The target is the FAS1 domain of bovine transforming growth factor-beta-induced protein ig-h3: SAKTLFELAADSDVSTAIDLFRQAGLSSHLSGNERLTLLAPMNSVFKDGTPPINARTKNLLLNHMIKDQLASKYLYHGQTLDTLGGRKLRVFVYRNSLCIENSCIAAHDKRGRYGTLFTMDRML

The starting binder is a nanobody, numbered sequentially along its chain: EVQLVESGGGVVQPGGSLRLSCAASGFTDSDYRMYWYRQAAGIERELIASIYGEVGTFYVDSVKGRFTISRDNSENTMYLQMNSLRAEDTGLYYCASLRITEGGTLKLHWYWGQGTLVTVSS

Co-folded model of the target and the binder:
């Protein structure tokens, strides 16, 4: 059976990011039936603290959610991705890294029934 | 084993055209990314164009509108049509391919050709 984004996150070093989504009232996207990709910063990104929850932070978190169920093997240099927050993000393929804007994928994607989890090395 | 072989380089006057080819072998899957990079003397290799499938083309600003990347999946061959060539286009042109392996840490596996020389001079 296919896992939700919450379930995919269980074995991933992204618990702080998931807590931010919960605090911001965005949990329905993580357990829903929408085809989404979550760009979840790994816990080390937040070693010095997390941002306060407000309208700006909520929009930033929505910009970490892509309107499509992606797979890293199909991403290409220069590709644009539409977010729930309204920002368009650009994919950059470098020699040793695959990045979405300035945030690079740190672990191979985990794919569930409707969602994909990318673990990211920084906040967008 | 993955192998990439470029051809089509040569000497051409400014304003001229060349068509580069990259023959690919050793792939078991046609869904892979291919790139053209170039290296001018004294400069690190730079990406100039890329293609995935029949969509997903990308061009750096300096070649956009002058170069066209294309791919013949039935022949596993990528092409770079270069028009309106300029002196700054001189360099060694490399074909490259990227495969991303699944599982664990994300790993990018790059495969490179030997390069084909393009010289634009009057």
């Amino acid at each position: 059976s296919a896992k939700t984004l919450f379930e995919l996150a269980a074995d991933s070093d992204v618990s702080t990011a998931i807590d931010l989504f919960r605090q911001a009232g965005l949990s329905s996207h993580l357990s829903g039936n929408e085809r989404l990709t979550l760009l979840a910063p790994m816990n080390s990104v937040f070693k010095d603290g997390t941002p306060p929850i407000n309208a700006r932070t909520k929009n930033l978190l929505l910009n970490h959610m892509i309107k499509d169920q992606l797979a890293s093997k199909y991403l290409y240099h220069g590709q644009t991705l539409d977010t729930l927050g309204g920002r368009k993000l650009r994919v950059f393929v470098y020699r040793n890294s695959l990045c979405i804007e300035n945030s690079c994928i740190a672990a191979h994607d985990k794919r569930g029934r409707y969602g994909t989890l990318f673990t990211m090395d920084r906040m967008l | 084993e993955v192998q990439l072989v470029e051809s089509g380089g040569g000497v051409v006057q400014p304003g001229g055209s060349l068509r580069l080819s990259c023959a690919a072998s050793g792939f078991t899957d046609s869904d892979y990314r291919m790139y053209w990079y170039r290296q001018a003397a004294g400069i690190e290799r730079e990406l100039i164009a890329s293609i995935y499938g029949e969509v997903g083309t990308f061009y750096v600003d300096s070649v956009k509108g002058r170069f066209t990347i294309s791919r013949d999946n039935s022949e596993n061959t990528m092409y770079l049509q270069m028009n309106s060539l300029r002196a700054e286009d001189t360099g060694l042109y490399y074909c490259a391919s990227l495969r991303i392996t699944e599982g664990g840490t994300l790993k990018l596996h790059w495969y490179w050709g030997q390069g084909t020389l393009v010289t634009v001079s009057s």

All structures and effects on binding described here are computed predictions, not measurements.

What does Arg33→Gln do in the binder's CDR1? Predicted affinity rises, and this mutant becomes the reference, the design on which further mutations are made. Arginine hydrogen-bonds to the backbone of the target's Lys73 and Leu75, while glutamine keeps the Leu75 bond and the packing against target Tyr76. A neutral side chain may sit more comfortably near the positive Lys73.

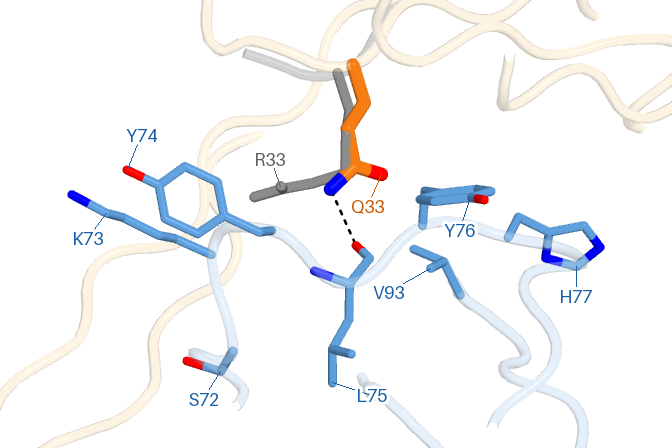
Arg33→Gln near target Lys73, Leu75 and Tyr76, with the old side chain gray, the new one orange and the target's residues blue. Only one of the repeated predictions is pictured each time, with dashes for its possible hydrogen bonds; the text follows the consensus of the predictions, so the two can differ.

How does the nearby Tyr35→Met fare? It ranks about the same and is not kept. Tyrosine only grazes the target's His77 and Val93, and methionine finds no lasting partner. Gains and losses elsewhere in the interface may cancel.

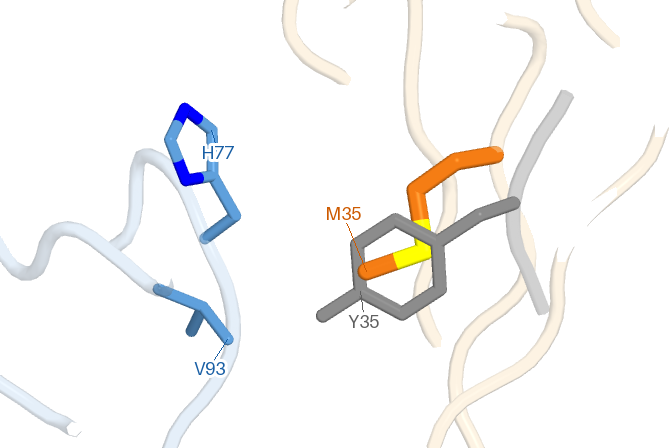
Tyr35→Met beside target His77 and Val93.

What if Met34→Thr in CDR1 joins Tyr52→Phe, Gly53→Asn and Phe58→Tyr in CDR2? Predicted affinity increases, and all four carry forward. The ring at 52 still lies against target Tyr74 and Tyr76, and the ring at 58 against target His77, which binder Tyr35 now also meets. Positions 34 and 53 make no stable contact, and no single mutation can be credited.

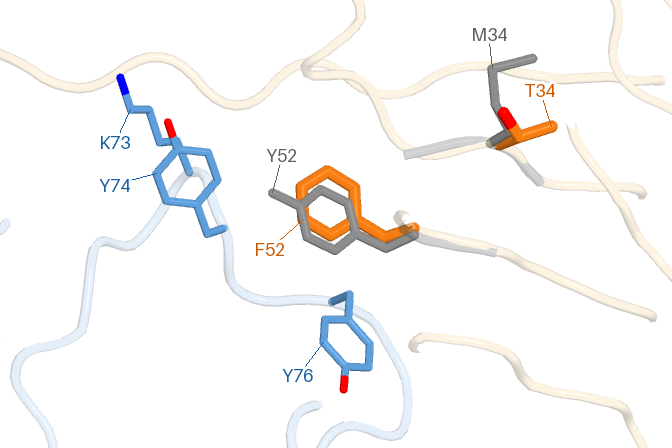
Tyr52→Phe and Met34→Thr, with target Lys73, Tyr74 and Tyr76.

What comes of Asp31→Glu and Gln33→His in CDR1, with Glu102→Asp and Thr105→Val in CDR3? Predicted affinity holds level, so the reference stays. Glu31 gains a salt bridge to target Lys73, and His33 bonds to that residue's backbone in place of Leu75's. The shorter Asp102 loses a salt bridge to target Arg111 and shifts toward target His108, perhaps offsetting the gain.

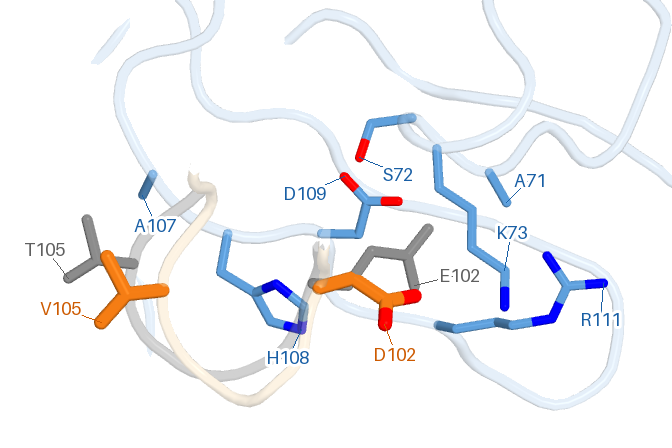
Glu102→Asp and Thr105→Val among target Lys73, His108, Asp109 and Arg111.

Do Phe52→Met in CDR2 and Gly104→Leu in CDR3 make a difference? The pair is predicted to be harmless but brings no gain, and is left behind. Methionine covers target Tyr74 and Tyr76 as phenylalanine does, suggesting that a flexible hydrophobic group can replace the ring. Leu104 merely brushes target His108.

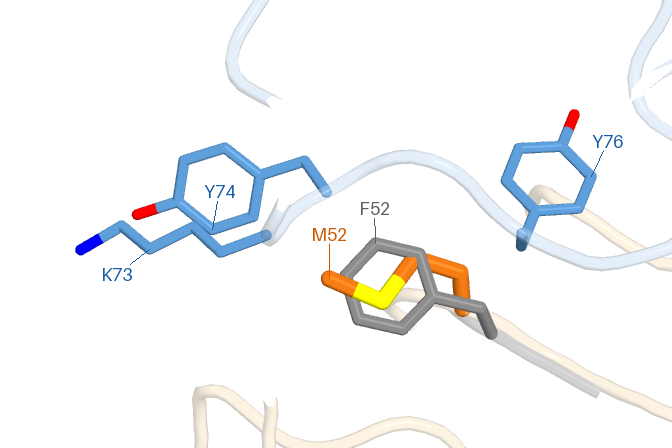
Phe52→Met beside target Tyr74 and Tyr76.

And Asp31→Glu by itself? The ranking hardly moves, and the reference stands. The longer side chain hydrogen-bonds to target Tyr74 and rests against it, but binder Leu106 loses a backbone bond to target Ala107. A new local contact need not improve the whole interface.

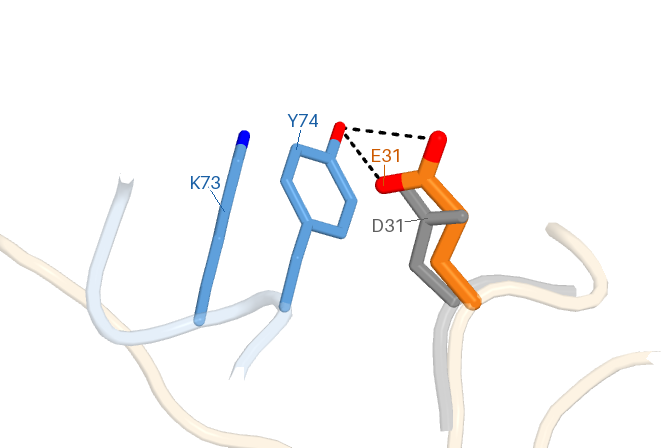
Asp31→Glu beside target Lys73 and Tyr74.

What happens when Gln33→Arg, Thr34→Met, Phe52→Tyr and Tyr58→Phe restore four starting residues? Predicted affinity falls sharply, and the mutant is dropped. Arg33 and Tyr52 add hydrogen bonds to the target's backbone, yet binder Tyr35 and Leu106 lose packing, and framework Arg45 approaches the like-charged target Arg95. Those costs may outweigh the bonds, consistent with the earlier preference for Gln33.

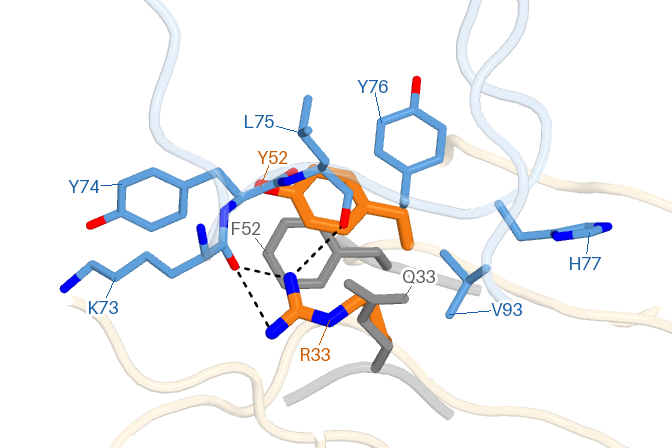
Gln33→Arg and Phe52→Tyr along target residues Lys73 to His77.

How does Asp31→Glu do when paired with Thr101→Gly in CDR3? This mutant ranks slightly higher and becomes the reference. Glu31 forms a salt bridge with target Lys73 and a hydrogen bond with Tyr74, while binder Gly104 gains a backbone bond to target His108. Since Glu31 alone makes no difference, glycine may contribute by letting the loop settle differently.

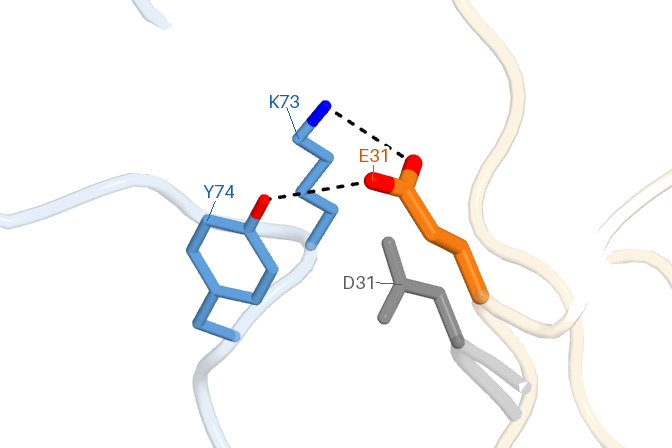
Asp31→Glu with the target's Lys73 and Tyr74.

What follows from Glu31→Asp together with Ile100→Arg, His109→Thr and Trp110→Phe in CDR3? The mutant is expected to be a far weaker binder and is discarded. It cannot be placed reliably on the target. In the reference, Ile100 lies against target Ser72 and Lys73, and Trp110 covers target Val93 and Arg95 while bonding to the latter's backbone. Arginine could repel Lys73 and phenylalanine lacks tryptophan's donor, but neither effect is isolated.

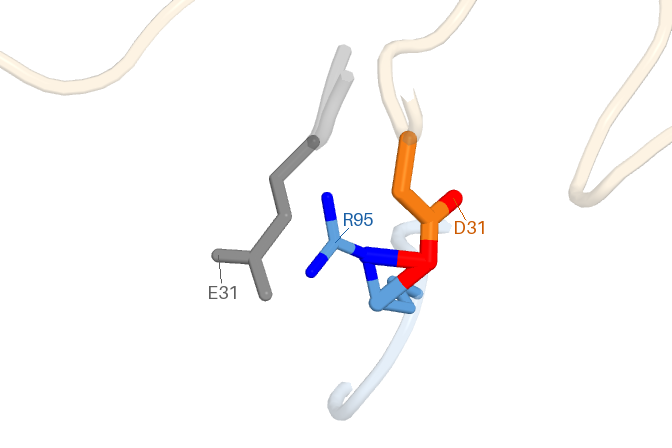
Glu31→Asp near target Arg95, with the old binder laid onto the new pose.

Does Thr105→Val matter on its own? Predicted affinity is essentially unchanged, so threonine stays. Both similarly sized side chains only skim target Ala106 and His108, which suggests that the hydroxyl contributes little.

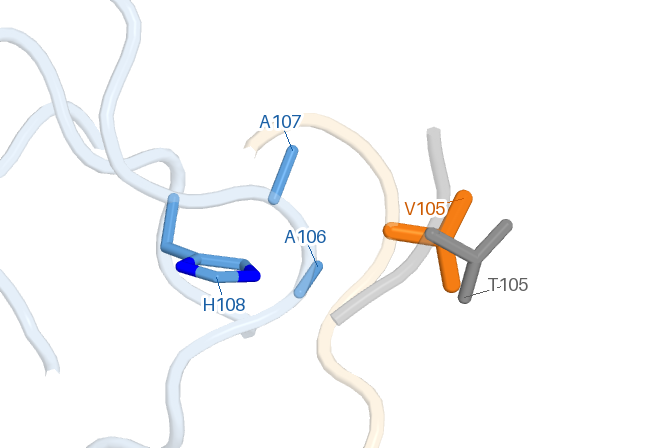
Thr105→Val beside target Ala106, Ala107 and His108.

What about replacing two glycines, with Gly56→Asn in CDR2 and Gly104→Asp in CDR3? The mutant ranks level with the reference and is not adopted. Asn56 gains a hydrogen bond to target Tyr76, while binder Glu31 loses its bond to target Tyr74. Position 104 keeps its backbone bond to target His108, an interaction that does not use the side chain.

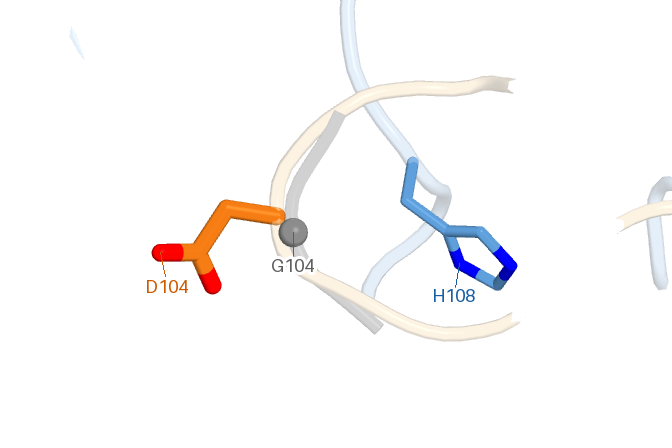
Gly104→Asp beside target His108.

Where do Val55→Gly in CDR2 and Glu102→Asp, Gly104→Pro and Thr105→Val in CDR3 lead? Predicted affinity rises, making this the reference. The new residues touch the target lightly at most. Elsewhere, binder Tyr35 and Ser50 gain hydrogen bonds to the backbone of target His77, and Gln33 to that of target Lys73. Glycine and proline alter a loop's flexibility, so the set may act indirectly by reseating the binder.

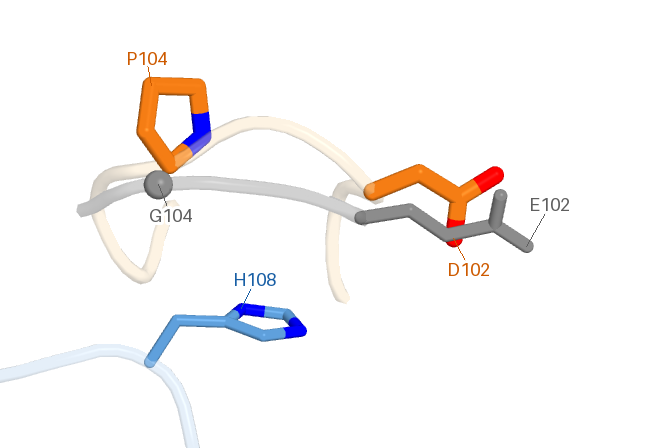
Gly104→Pro and Glu102→Asp near target His108.

What is the effect of Lys107→Thr in CDR3? It is predicted to be harmful, and lysine stays. Neither residue holds a contact with the target, so there is no direct explanation. Binder Tyr35 loses its hold on target His77, and Gln33 its packing on target Tyr76, hinting at a shift in the pose.

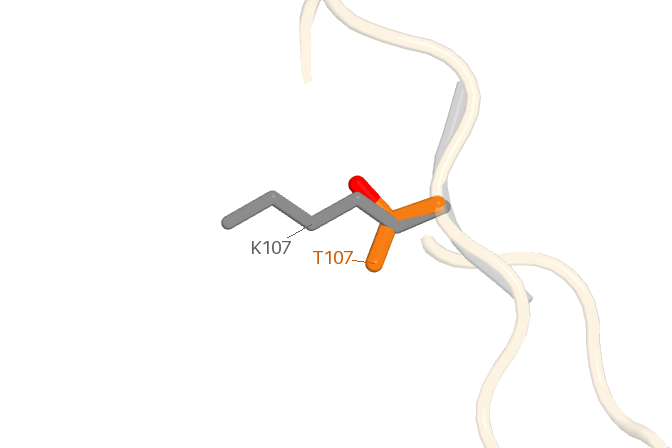
Lys107→Thr, with no target residue close enough to be drawn.

How does CDR1 respond to Gln33→Tyr? Predicted affinity decreases steeply, so glutamine is retained. The ring adds packing against target Lys73 and Tyr74, but the bond to the backbone of target Leu75 disappears, as does binder Tyr35's bond to target His77. Tyrosine may be too bulky to preserve this arrangement.

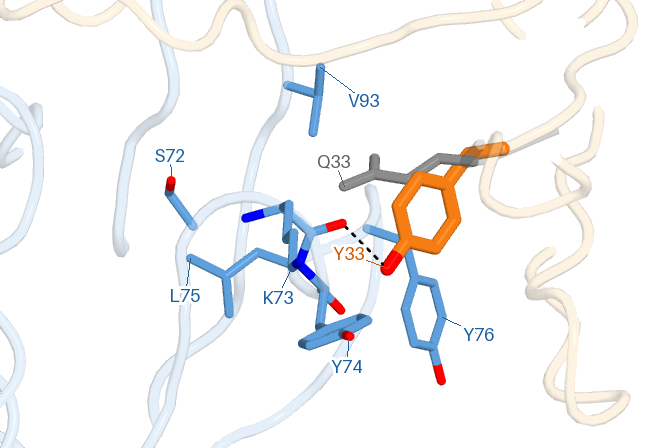
Gln33→Tyr among target Lys73, Tyr74, Leu75 and Tyr76.

What if Glu31→Asp, Asn53→Gly, Gly55→Ser and Val105→Thr change all three loops at once? The mutant ranks lower and is set aside. Asp31 still engages target Lys73 and Tyr74, but binder Tyr35 and Ser50 lose their bonds to the backbone of target His77. That loss is a plausible cause, though it cannot be traced to one mutation.

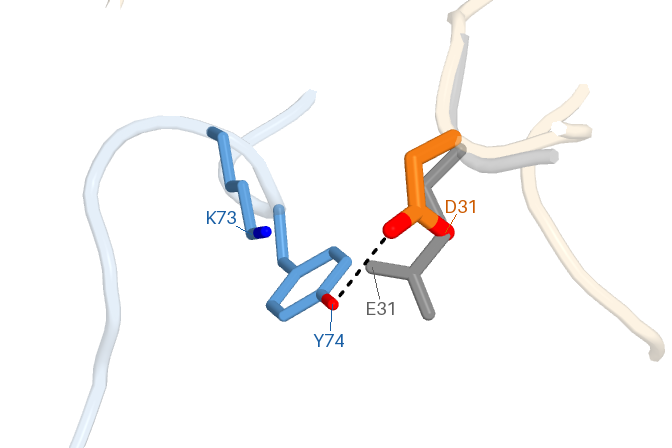
Glu31→Asp beside target Lys73 and Tyr74.

How does Leu108→His in the binder's CDR3 turn out? Predicted affinity falls a long way, and leucine remains. Leucine rests against target Ser97, whereas the histidine mutant has no dependable pose. A polar ring probably fits poorly where this aliphatic side chain sits.

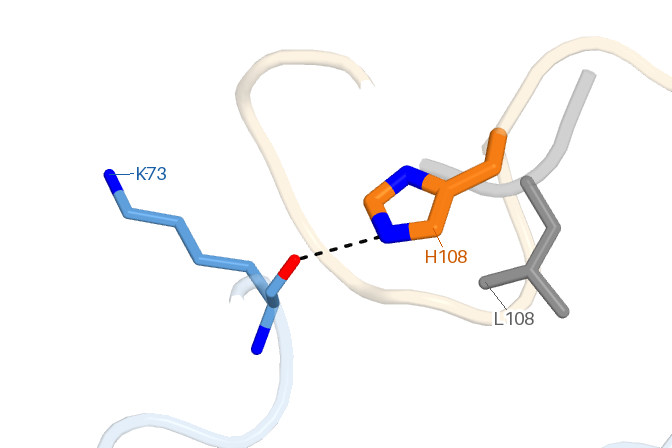
Leu108→His near target Lys73, with the old binder superimposed on the new pose.

What do Phe52→Glu in CDR2 and Trp110→Met in CDR3 do together? They are predicted to be very harmful and are not kept. The binder's placement becomes uncertain. The pair removes the rings lying on target Tyr76 and Gln79 and on target Val93 and Arg95. Either loss, or the cost of burying a charge at 52, could be responsible.

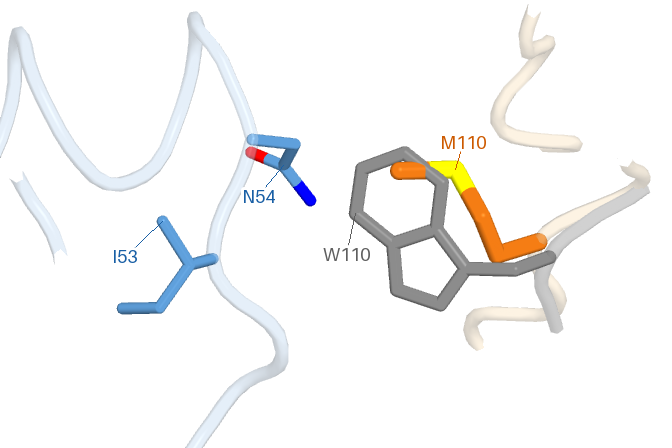
Trp110→Met near target Ile53 and Asn54, with the old binder laid onto the new pose.

What about Glu54→Arg in CDR2 alongside Lys107→Thr? Predicted affinity decreases, leaving the reference in place. Unlike glutamate, Arg54 reaches target Tyr74 and hydrogen-bonds to it, but binder Tyr35 again loses its bond to target His77. Lys107→Thr ranks lower alone, so it may account for this result too.

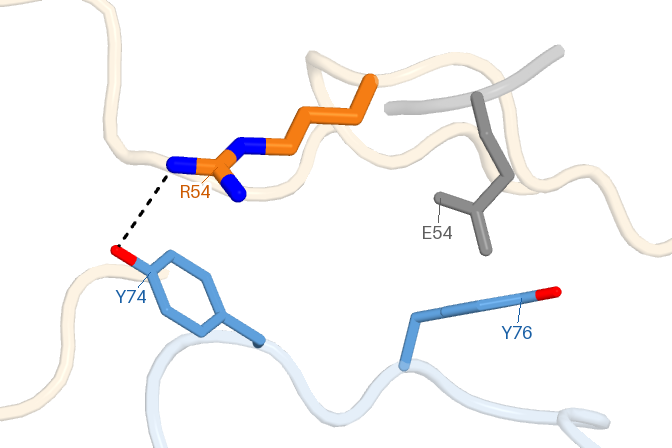
Glu54→Arg beside target Tyr74 and Tyr76.

How do Tyr35→Trp, Phe52→Ile, Gly103→Gln and Leu106→Arg, spread over the three loops, fare? The mutant ranks far lower and is rejected. Its pose is too uncertain to read contacts from. Tryptophan might crowd target His77, and arginine puts a charge where leucine meets the target's hydrophobic Leu98 and Ile105, but the mutations' effects cannot be separated.

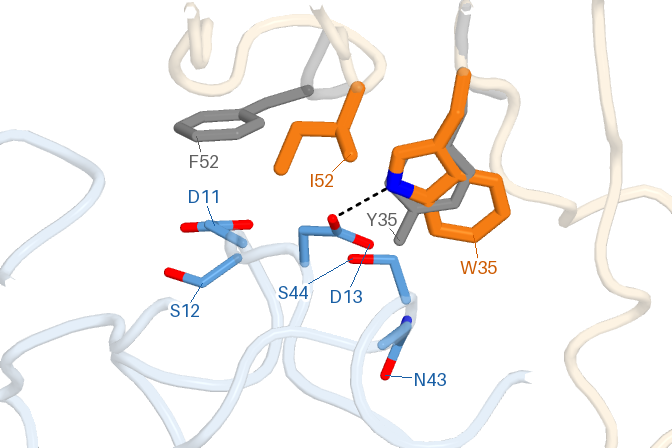
Tyr35→Trp and Phe52→Ile near target Asp11, Asp13 and Asn43, with the old binder overlaid on the new pose.

The best design overall is the reference completed by Val55→Gly, Glu102→Asp, Gly104→Pro and Thr105→Val. It has a confidently modelled interface and is expected to be a much stronger binder than the starting nanobody: EVQLVESGGGVVQPGGSLRLSCAASGFTDSEYQTYWYRQAAGIERELIASIFNEGGTYYVDSVKGRFTISRDNSENTMYLQMNSLRAEDTGLYYCASLRIGDGPVLKLHWYWGQGTLVTVSS

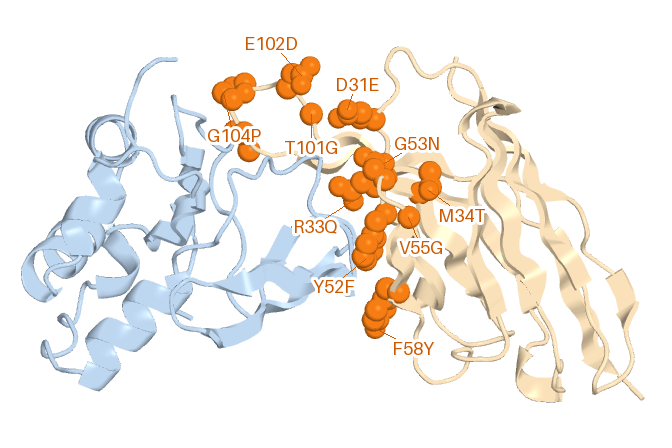
The final complex, with the target pale blue, the binder pale orange and the side chains that differ from the start as orange spheres.

Against this target, the predictions favor a binder that follows the stretch from Lys73 to His77 with both hydrogen bonds and packing. Binder Gln33 bonds to its backbone and is preferred to arginine or tyrosine. Binder Tyr35 and Ser50 offer hydroxyls to the backbone of target His77, and several lower-ranked mutants lose the Tyr35 bond. An acidic residue at binder position 31 pairs with target Lys73, although lengthening it alone brings no gain. Binder Phe52 supplies a hydrophobic face for target Tyr76, with methionine apparently tolerated, while Tyr58 and framework Leu47 cover target His77.

In CDR3, the predictions favor hydrophobic side chains: Ile100 against target Ser72 and Lys73, Leu106 against target Leu98 and Ile105, Leu108 against target Ser97, and Trp110 against target Val93 and Arg95. The evidence is most direct for Leu108, since the others change only in combinations. Binder positions 104 and 105 accept several substitutions, whereas Lys107 is worth keeping despite having no steady partner. The predictions argue against putting charged or polar residues at the hydrophobic positions, placing a bulky tyrosine at 33, or gaining a local contact at the expense of the bonds to the target's backbone.